# Nanobody swaps against protein yifE

The target is protein yifE from Vibrionaceae, or possibly one domain of it.

Target sequence: MFSGQKFFDDKHFPKGFARSGYFTIKEAQLLESCGRTMKALFDGTMVPQDEEQQKFVDEVKGRRAAESSYALCWLKYLKEINHKHVVYNLCSTSRSSASEDYSDLEADE

Starting nanobody: QLQLVESGGGLVQAGGSMRLSCAASRNVTNYFMGWHRQAPGKQRELVAKIFANYTLYADSVKGRFTISRDNTKNTVYLQMNSLKVEDTAVYYCAARDTRSGPEYWGQGTQVTVSS

Co-folded model of the target and the binder:
Amino acid sequence: MFSGQKFFDDKHFPKGFARSGYFTIKEAQLLESCGRTMKALFDGTMVPQDEEQQKFVDEVKGRRAAESSYALCWLKYLKEINHKHVVYNLCSTSRSSASEDYSDLEADE
Amino acid sequence: QLQLVESGGGLVQAGGSMRLSCAASRNVTNYFMGWHRQAPGKQRELVAKIFANYTLYADSVKGRFTISRDNTKNTVYLQMNSLKVEDTAVYYCAARDTRSGPEYWGQGTQVTVSS
């Protein structure tokens, strides 16, 4: 699950994950170290290469109950970024070209 | 215990549109929500699934159907456009908590597409 490059989301968490108030230190470290791989597996741009990665995909796609720290952390991250968009309404993304309705976000697929 | 109630089904002409609703008895923010369908003589199949604002569609409905949700109403929608006779089925709302095992199902709503 380690990606070698750190994962950031400056749009939703400009002070980083740990300082956001939504993630524990362990969750923030896991997002930073593994978030690029977790995103690629979730988006389908990376094919699972082992059982750990396949389990993660099944968990975050709802084919099995989420129990791994990766899946729990990633699903929490997705929920928190969605909650922020609903609350703020006007939060601009680099992909959004107008007033936000989050259903229009192109990165969702 | 979570209860799901579908509504909005009925008869529609091919090429037409219809919107299904699924009301949940409690907050479903932490749930994968989805629509499945079962045509006569066929196995039940996934139509669409949503978690937060992330969606997944069966290839047969991609571009024609849109799943969405309103968390303030604990409701999930399926907008069905460009309906085909092949879309005729009983449509079921389904929900699974991300962390627990049971999958909850509604009783289903009939959608009939006439040509």

The target site is mostly helical. It offers hydrophobic side chains (Phe42, Val60, Leu72, Leu75, Leu78), polar ones (Lys61, Lys79, Asn82, His83, His85) and the backbone of a loop running from Gly62 to Ala66. Numbering is sequential along each chain and follows no antibody scheme.

All structures and binding outcomes here are computed, and none is measured. Each design is built from and compared with the parent, meaning the best design so far.

## N53L and R99V

The binder's Asn53 in CDR2 rests on target Asn82, and its Arg99 in CDR3 on target Leu72. Are these swaps a predicted improvement over the parent?

No, they are a step backward, and the nanobody cannot be placed reliably. Both remove polar groups, which may suit these positions better than hydrocarbon does.

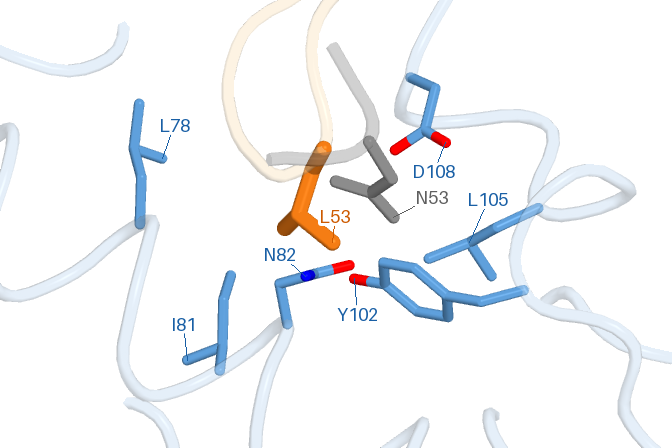
N53L overlaid on the parent's pose near target Leu78 and Asn82, with the old side chain gray, the new one orange and target residues blue. The close-ups each come from a single predicted structure, whose polar contacts are dashed; the discussion ignores those that don't recur across predictions.

## F32Y, K49G and Y54F

Phe32 in CDR1 touches target Val60, Lys61, Gly62 and Leu75. In CDR2, Lys49 hydrogen-bonds to the target's Lys61 backbone, and Tyr54 meets target Phe42 and Leu78. Any predicted binding penalty?

Yes, a large one, with no clear binding arrangement. Glycine cannot supply lysine's hydrogen bond, though either aromatic swap could also contribute.

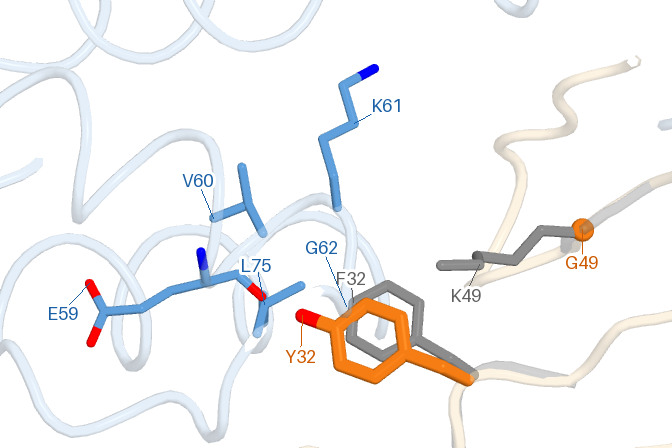
F32Y and K49G on the parent's pose, near target Val60, Lys61 and Gly62.

## T29E, F32W and L56I

Thr29 in CDR1 leans on target Lys79, and Phe32 on target Val60, Lys61, Gly62 and Leu75. Leu56 in CDR2 has no lasting contact. Does predicted binding match, exceed or fall short of the parent's?

It far exceeds it, and this design becomes the parent. Glu29 keeps the packing and adds a salt bridge with target Lys79 and a hydrogen bond to target His83. Trp32 touches only target Lys61 and Gly62. Ile56 and Tyr54 now also lie against that lysine, with Tyr54 hydrogen-bonding to it and leaving target Leu78. Pairing one lysine's charge and surrounding the other's long side chain probably both help, but no single swap can take the credit.

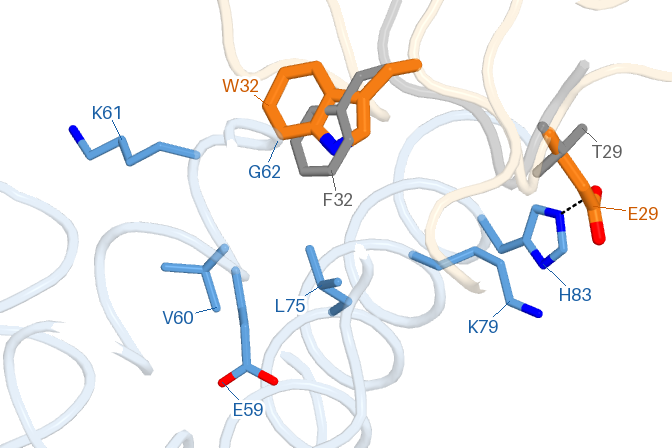
F32W and T29E with target Lys61, Gly62, Lys79 and His83.

## Y54K and T98H

Tyr54 contacts target Phe42 and Lys61. Thr98 in CDR3 touches target Leu75 and bonds backbone to backbone with target Ala66. Is this design expected to bind better than the parent?

No, far worse, and its placement is uncertain. Lys54 may repel target Lys61, while histidine may fit poorly beside the target's loop.

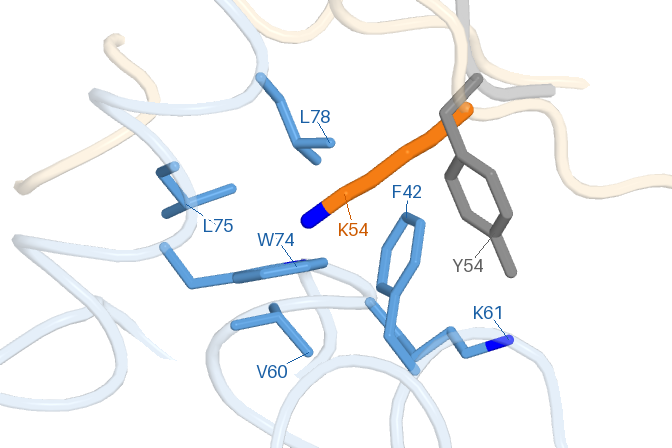
Y54K on the parent's pose, near target Phe42 and Lys61.

## A52V and R99L

Ala52 in CDR2 sits against target Asn82, and Arg99 against target Leu72. Do these swaps carry a computed binding cost?

Yes, a heavy one, and no dependable complex emerges. Branched valine may fit less well than alanine, and leucine may lack arginine's useful reach or charge.

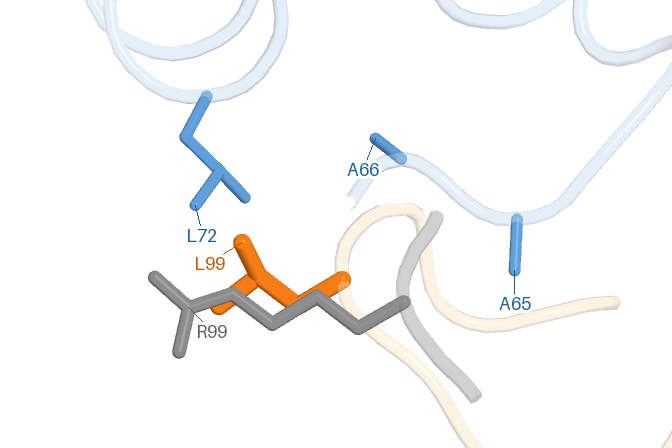
R99L on the parent's pose, near target Ala66 and Leu72.

## A52R and Y54N

Ala52 touches target Asn82, while Tyr54 lies against target Phe42 and Lys61. Does modelled binding hold, rise or fall?

It falls far below the parent's, leaving the new contacts unclear. Asparagine is probably too small to replace the ring's packing, and arginine adds positive charge near target Lys79.

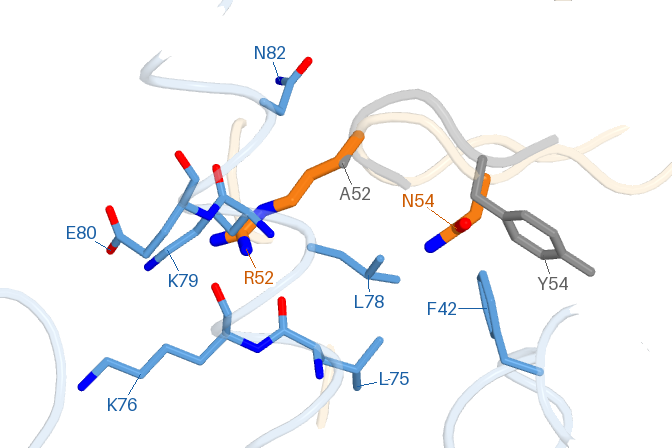
Y54N and A52R on the parent's pose, near target Phe42, Lys79 and Asn82.

## E29D and N30D

In CDR1, Glu29 forms a salt bridge with target Lys79 and a hydrogen bond with target His83, while Asn30 hydrogen-bonds to the same lysine. Is this pair a predicted improvement?

Yes, and both swaps join the parent. Asp29 keeps only the bond to target His83, and Asp30 takes over the salt bridge. Giving each target side chain its own acidic partner may work better than sharing one glutamate.

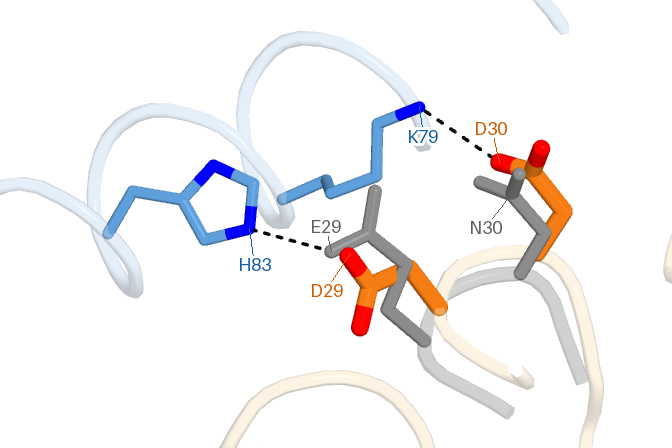
E29D and N30D with target Lys79 and His83.

## W32F, N53E and R96W

Trp32 covers target Lys61 and Gly62, and Asn53 only grazes target Asn82 and His85. Arg96 in CDR3, initially bonded to the target's Arg63 backbone, now hydrogen-bonds to that of Gly62. Any penalty in predicted binding?

Yes, a severe one, with no trustworthy placement. Losing arginine's reach to the backbone is a plausible cause, though the other swaps may share the blame.

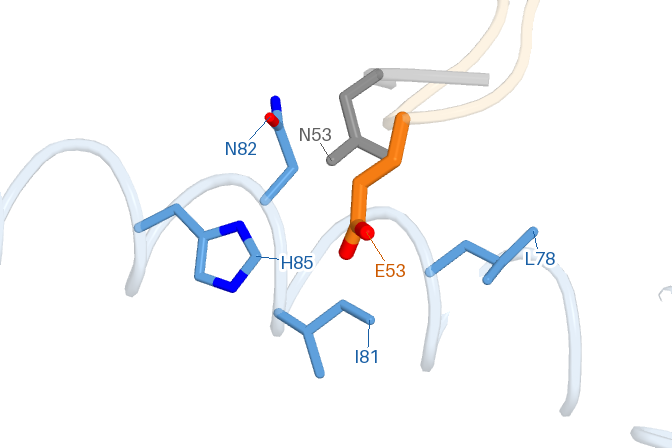
N53E on the parent's pose, near target Asn82 and His85.

## Y54L and E103Q

Tyr54 touches target Phe42 and hydrogen-bonds to target Lys61, whereas Glu103 in CDR3 has no regular target partner. Is the parent's predicted binding retained, exceeded or reduced?

It is sharply reduced, and the bound arrangement is unresolved. Losing tyrosine's ring and hydroxyl is the likelier reason, although E103Q could act indirectly.

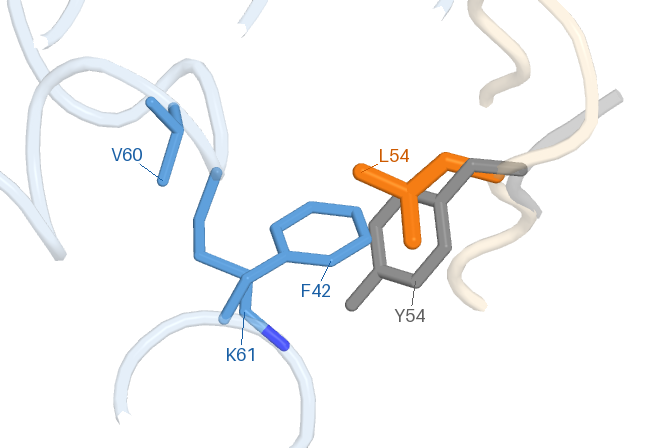
Y54L on the parent's pose, near target Phe42 and Lys61.

## W32L, F51I and R96H

Trp32 rests on target Lys61 and Gly62, Phe51 in CDR2 meets target Leu75, and Arg96 bonds to the target's Gly62 backbone. Does predicted binding improve?

No, it takes a long step backward, with no reliable fit. All three side chains shrink, so they may no longer reach their partners.

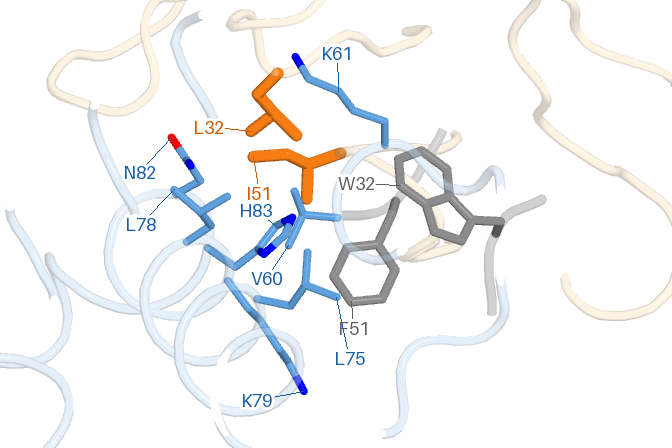
F51I and W32L with target Lys61, Leu75 and Leu78.

## Y54D, I56Y and R96S

Tyr54 and Ile56 both contact target Lys61, with Tyr54 also touching target Phe42. Arg96 bonds to the target's Gly62 backbone. Is a binding penalty expected?

Yes, a large one, and the new interface is uncertain. Aspartate might attract the lysine, but losing a ring, shortening Arg96 and enlarging Ile56 probably outweigh any such gain.

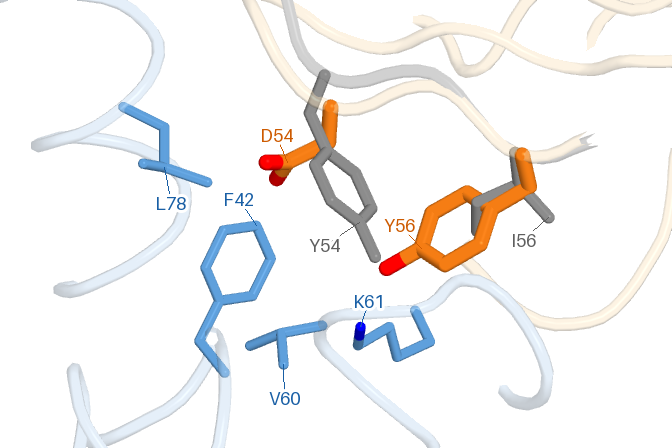
Y54D and I56Y on the parent's pose, near target Phe42 and Lys61.

## D29W and N53D

Asp29 hydrogen-bonds to target His83, and Asn53 brushes target Asn82 and His85. Does computed binding equal, surpass or trail the parent's?

It trails it. Trp29 lies against target Lys79 and His83, Asp53 hydrogen-bonds to target Asn82, and binder Thr72 reaches target Leu90. These added contacts may not make up for losing an acidic hydrogen-bond partner beside a basic patch.

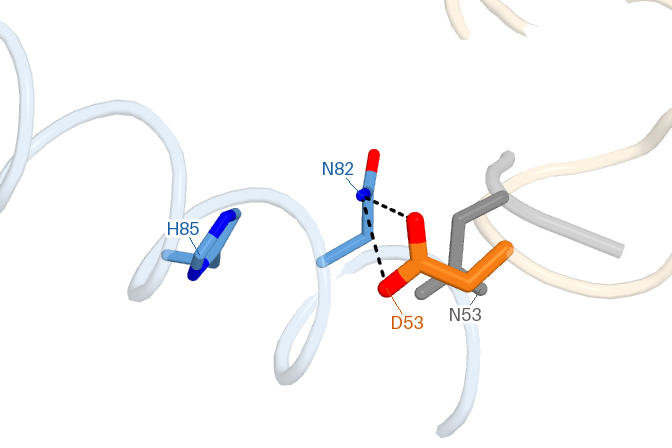
N53D with target Asn82 and His85.

## D30E and R99Y

Asp30 pairs with target Lys79, and Arg99 leans on target Leu72. Is this design a predicted advance on the parent?

No, it is a large setback. Glu30 keeps the salt bridge and Tyr99 the leucine contact, but the nanobody shifts. Tyr54 regains target Leu78 while losing its hydrogen bond to target Lys61, and Asp29 loses its bond to target His83. Swaps that preserve their own contacts can apparently disturb others.

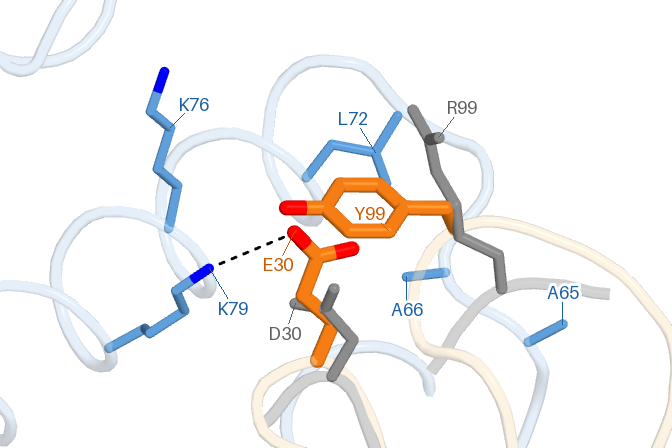
R99Y and D30E with target Leu72 and Lys79.

## D29Q and A52Q

Asp29 bonds to target His83, and Ala52 touches target Asn82. Any cost to modelled binding?

Yes, a steep one. Gln52 contacts target Lys79 and hydrogen-bonds to target Asn82, but Gln29 finds no stable partner. The binder moves, adding packing on target Leu78 and Lys79 while losing the hydrogen bonds from Tyr54 and Arg96 to target Lys61 and Gly62. Those losses likely outweigh the gains.

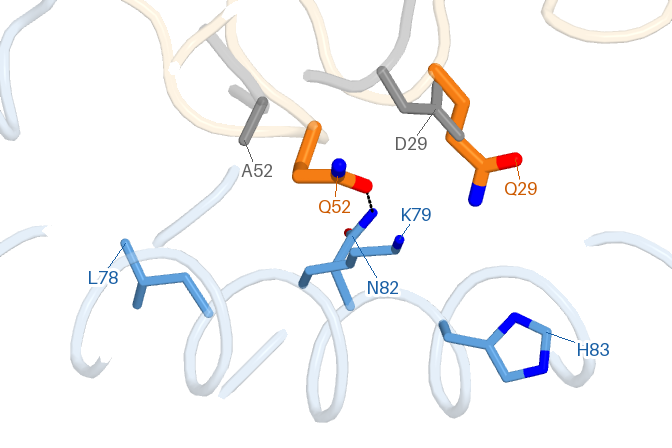
A52Q and D29Q with target Lys79, Asn82 and His83.

## Y54W and R96D

Tyr54 engages target Phe42 and Lys61, and Arg96 the target's Gly62 backbone. Does predicted binding match, beat or fall short of the parent's?

It falls far short, without a convincing complex. Aspartate cannot donate arginine's hydrogen bond, and tryptophan lacks tyrosine's hydroxyl, so either could be responsible.

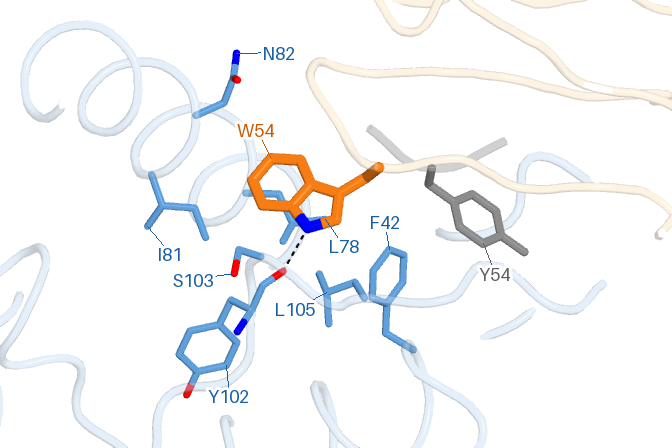
Y54W with target Phe42, Leu78 and Asn82.

## Y54M and R99L

Tyr54 meets target Phe42 and Lys61, while Arg99 meets target Leu72. Are these swaps expected to improve binding?

No, the design fares far worse, and its position on the target is unclear. Hydrophobic character alone seems insufficient at one or both positions.

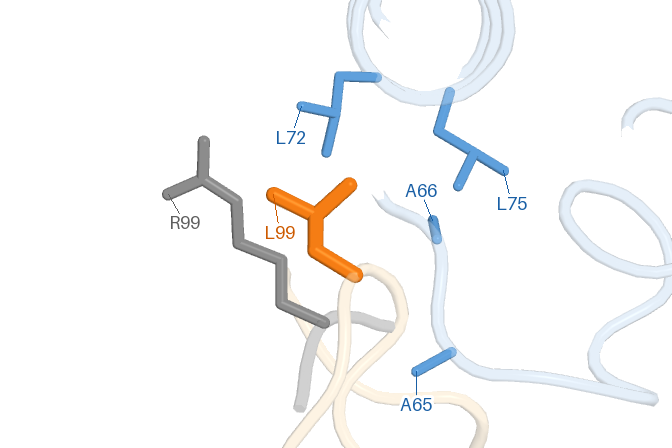
R99L on the parent's pose, near target Leu72 and Leu75.

## N53T, Y54M and R99I

Asn53 skims target Asn82 and His85, Tyr54 contacts target Phe42 and Lys61, and Arg99 touches target Leu72. Is there a predicted binding penalty?

Yes, a large one, with no dependable placement. This design again removes tyrosine's hydrogen bond and arginine's charge, suggesting a cause shared with the previous one.

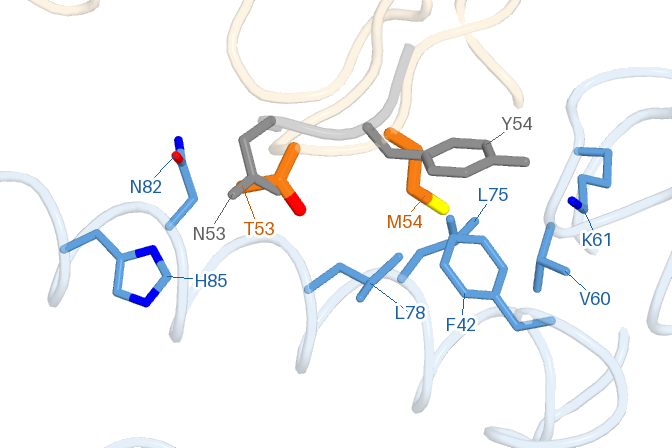
Y54M and N53T on the parent's pose, near target Phe42, Lys61 and Asn82.

## D29S and R96S

Asp29 hydrogen-bonds to target His83, and Arg96 to the target's Gly62 backbone. Does computed binding stay level, rise or drop?

It drops far below the parent's. Ser29 merely rests on target Lys79, Ser96 has no lasting contact, and Tyr54 loses its bond to target Lys61. Serine is polar but probably too short to stand in at these positions.

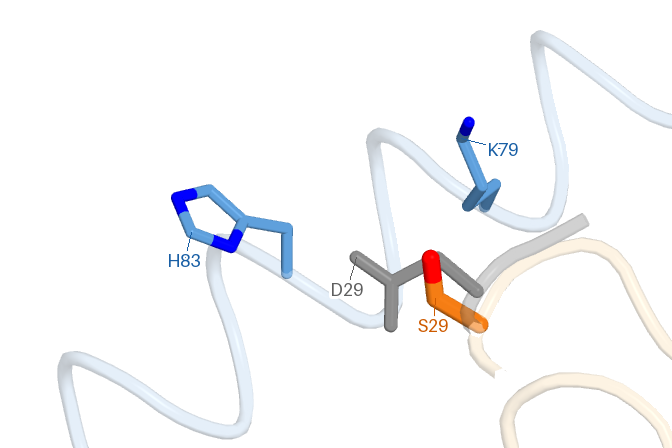
D29S with target Lys79 and His83.

## The resulting nanobody

The best design comes from the E29D and N30D swaps and differs from the start by T29D, N30D, F32W and L56I. It is predicted to bind far better than the start, with moderate confidence in its modelled interface.

Final sequence: QLQLVESGGGLVQAGGSMRLSCAASRNVDDYWMGWHRQAPGKQRELVAKIFANYTIYADSVKGRFTISRDNTKNTVYLQMNSLKVEDTAVYYCAARDTRSGPEYWGQGTQVTVSS

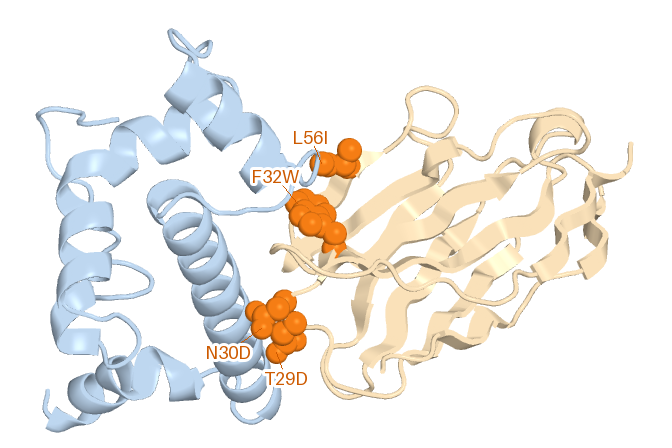
The whole final complex, with the target pale blue, the binder pale orange and side chains that differ from the start as orange spheres.

## What yifE wants from a binder

Every design combines swaps, so preferences at single positions are inferences. In CDR1, the predictions favor short acidic side chains, with Asp29 facing target His83 and Asp30 facing target Lys79.

Around target Lys61 and Gly62, they favor packing from the binder's Trp32 and Ile56, plus long hydrogen-bond donors, Lys49 and Arg96, that reach the target backbone. Binder Tyr54 supplies both a ring against target Phe42 and a hydrogen bond to target Lys61. Completing the interface, Phe51 and Thr98 cover target Leu75, Thr98 pairs with the target's Ala66 backbone, small Ala52 meets target Asn82, and Arg99 lies on target Leu72.

The predictions argue against replacing the binder's Tyr54, Arg96 or Arg99, enlarging its Ala52, or removing the acid at position 29, since every design that does so fares worse. They also disfavor extra contacts gained at the expense of the hydrogen bonds to target Lys61, Gly62 and His83.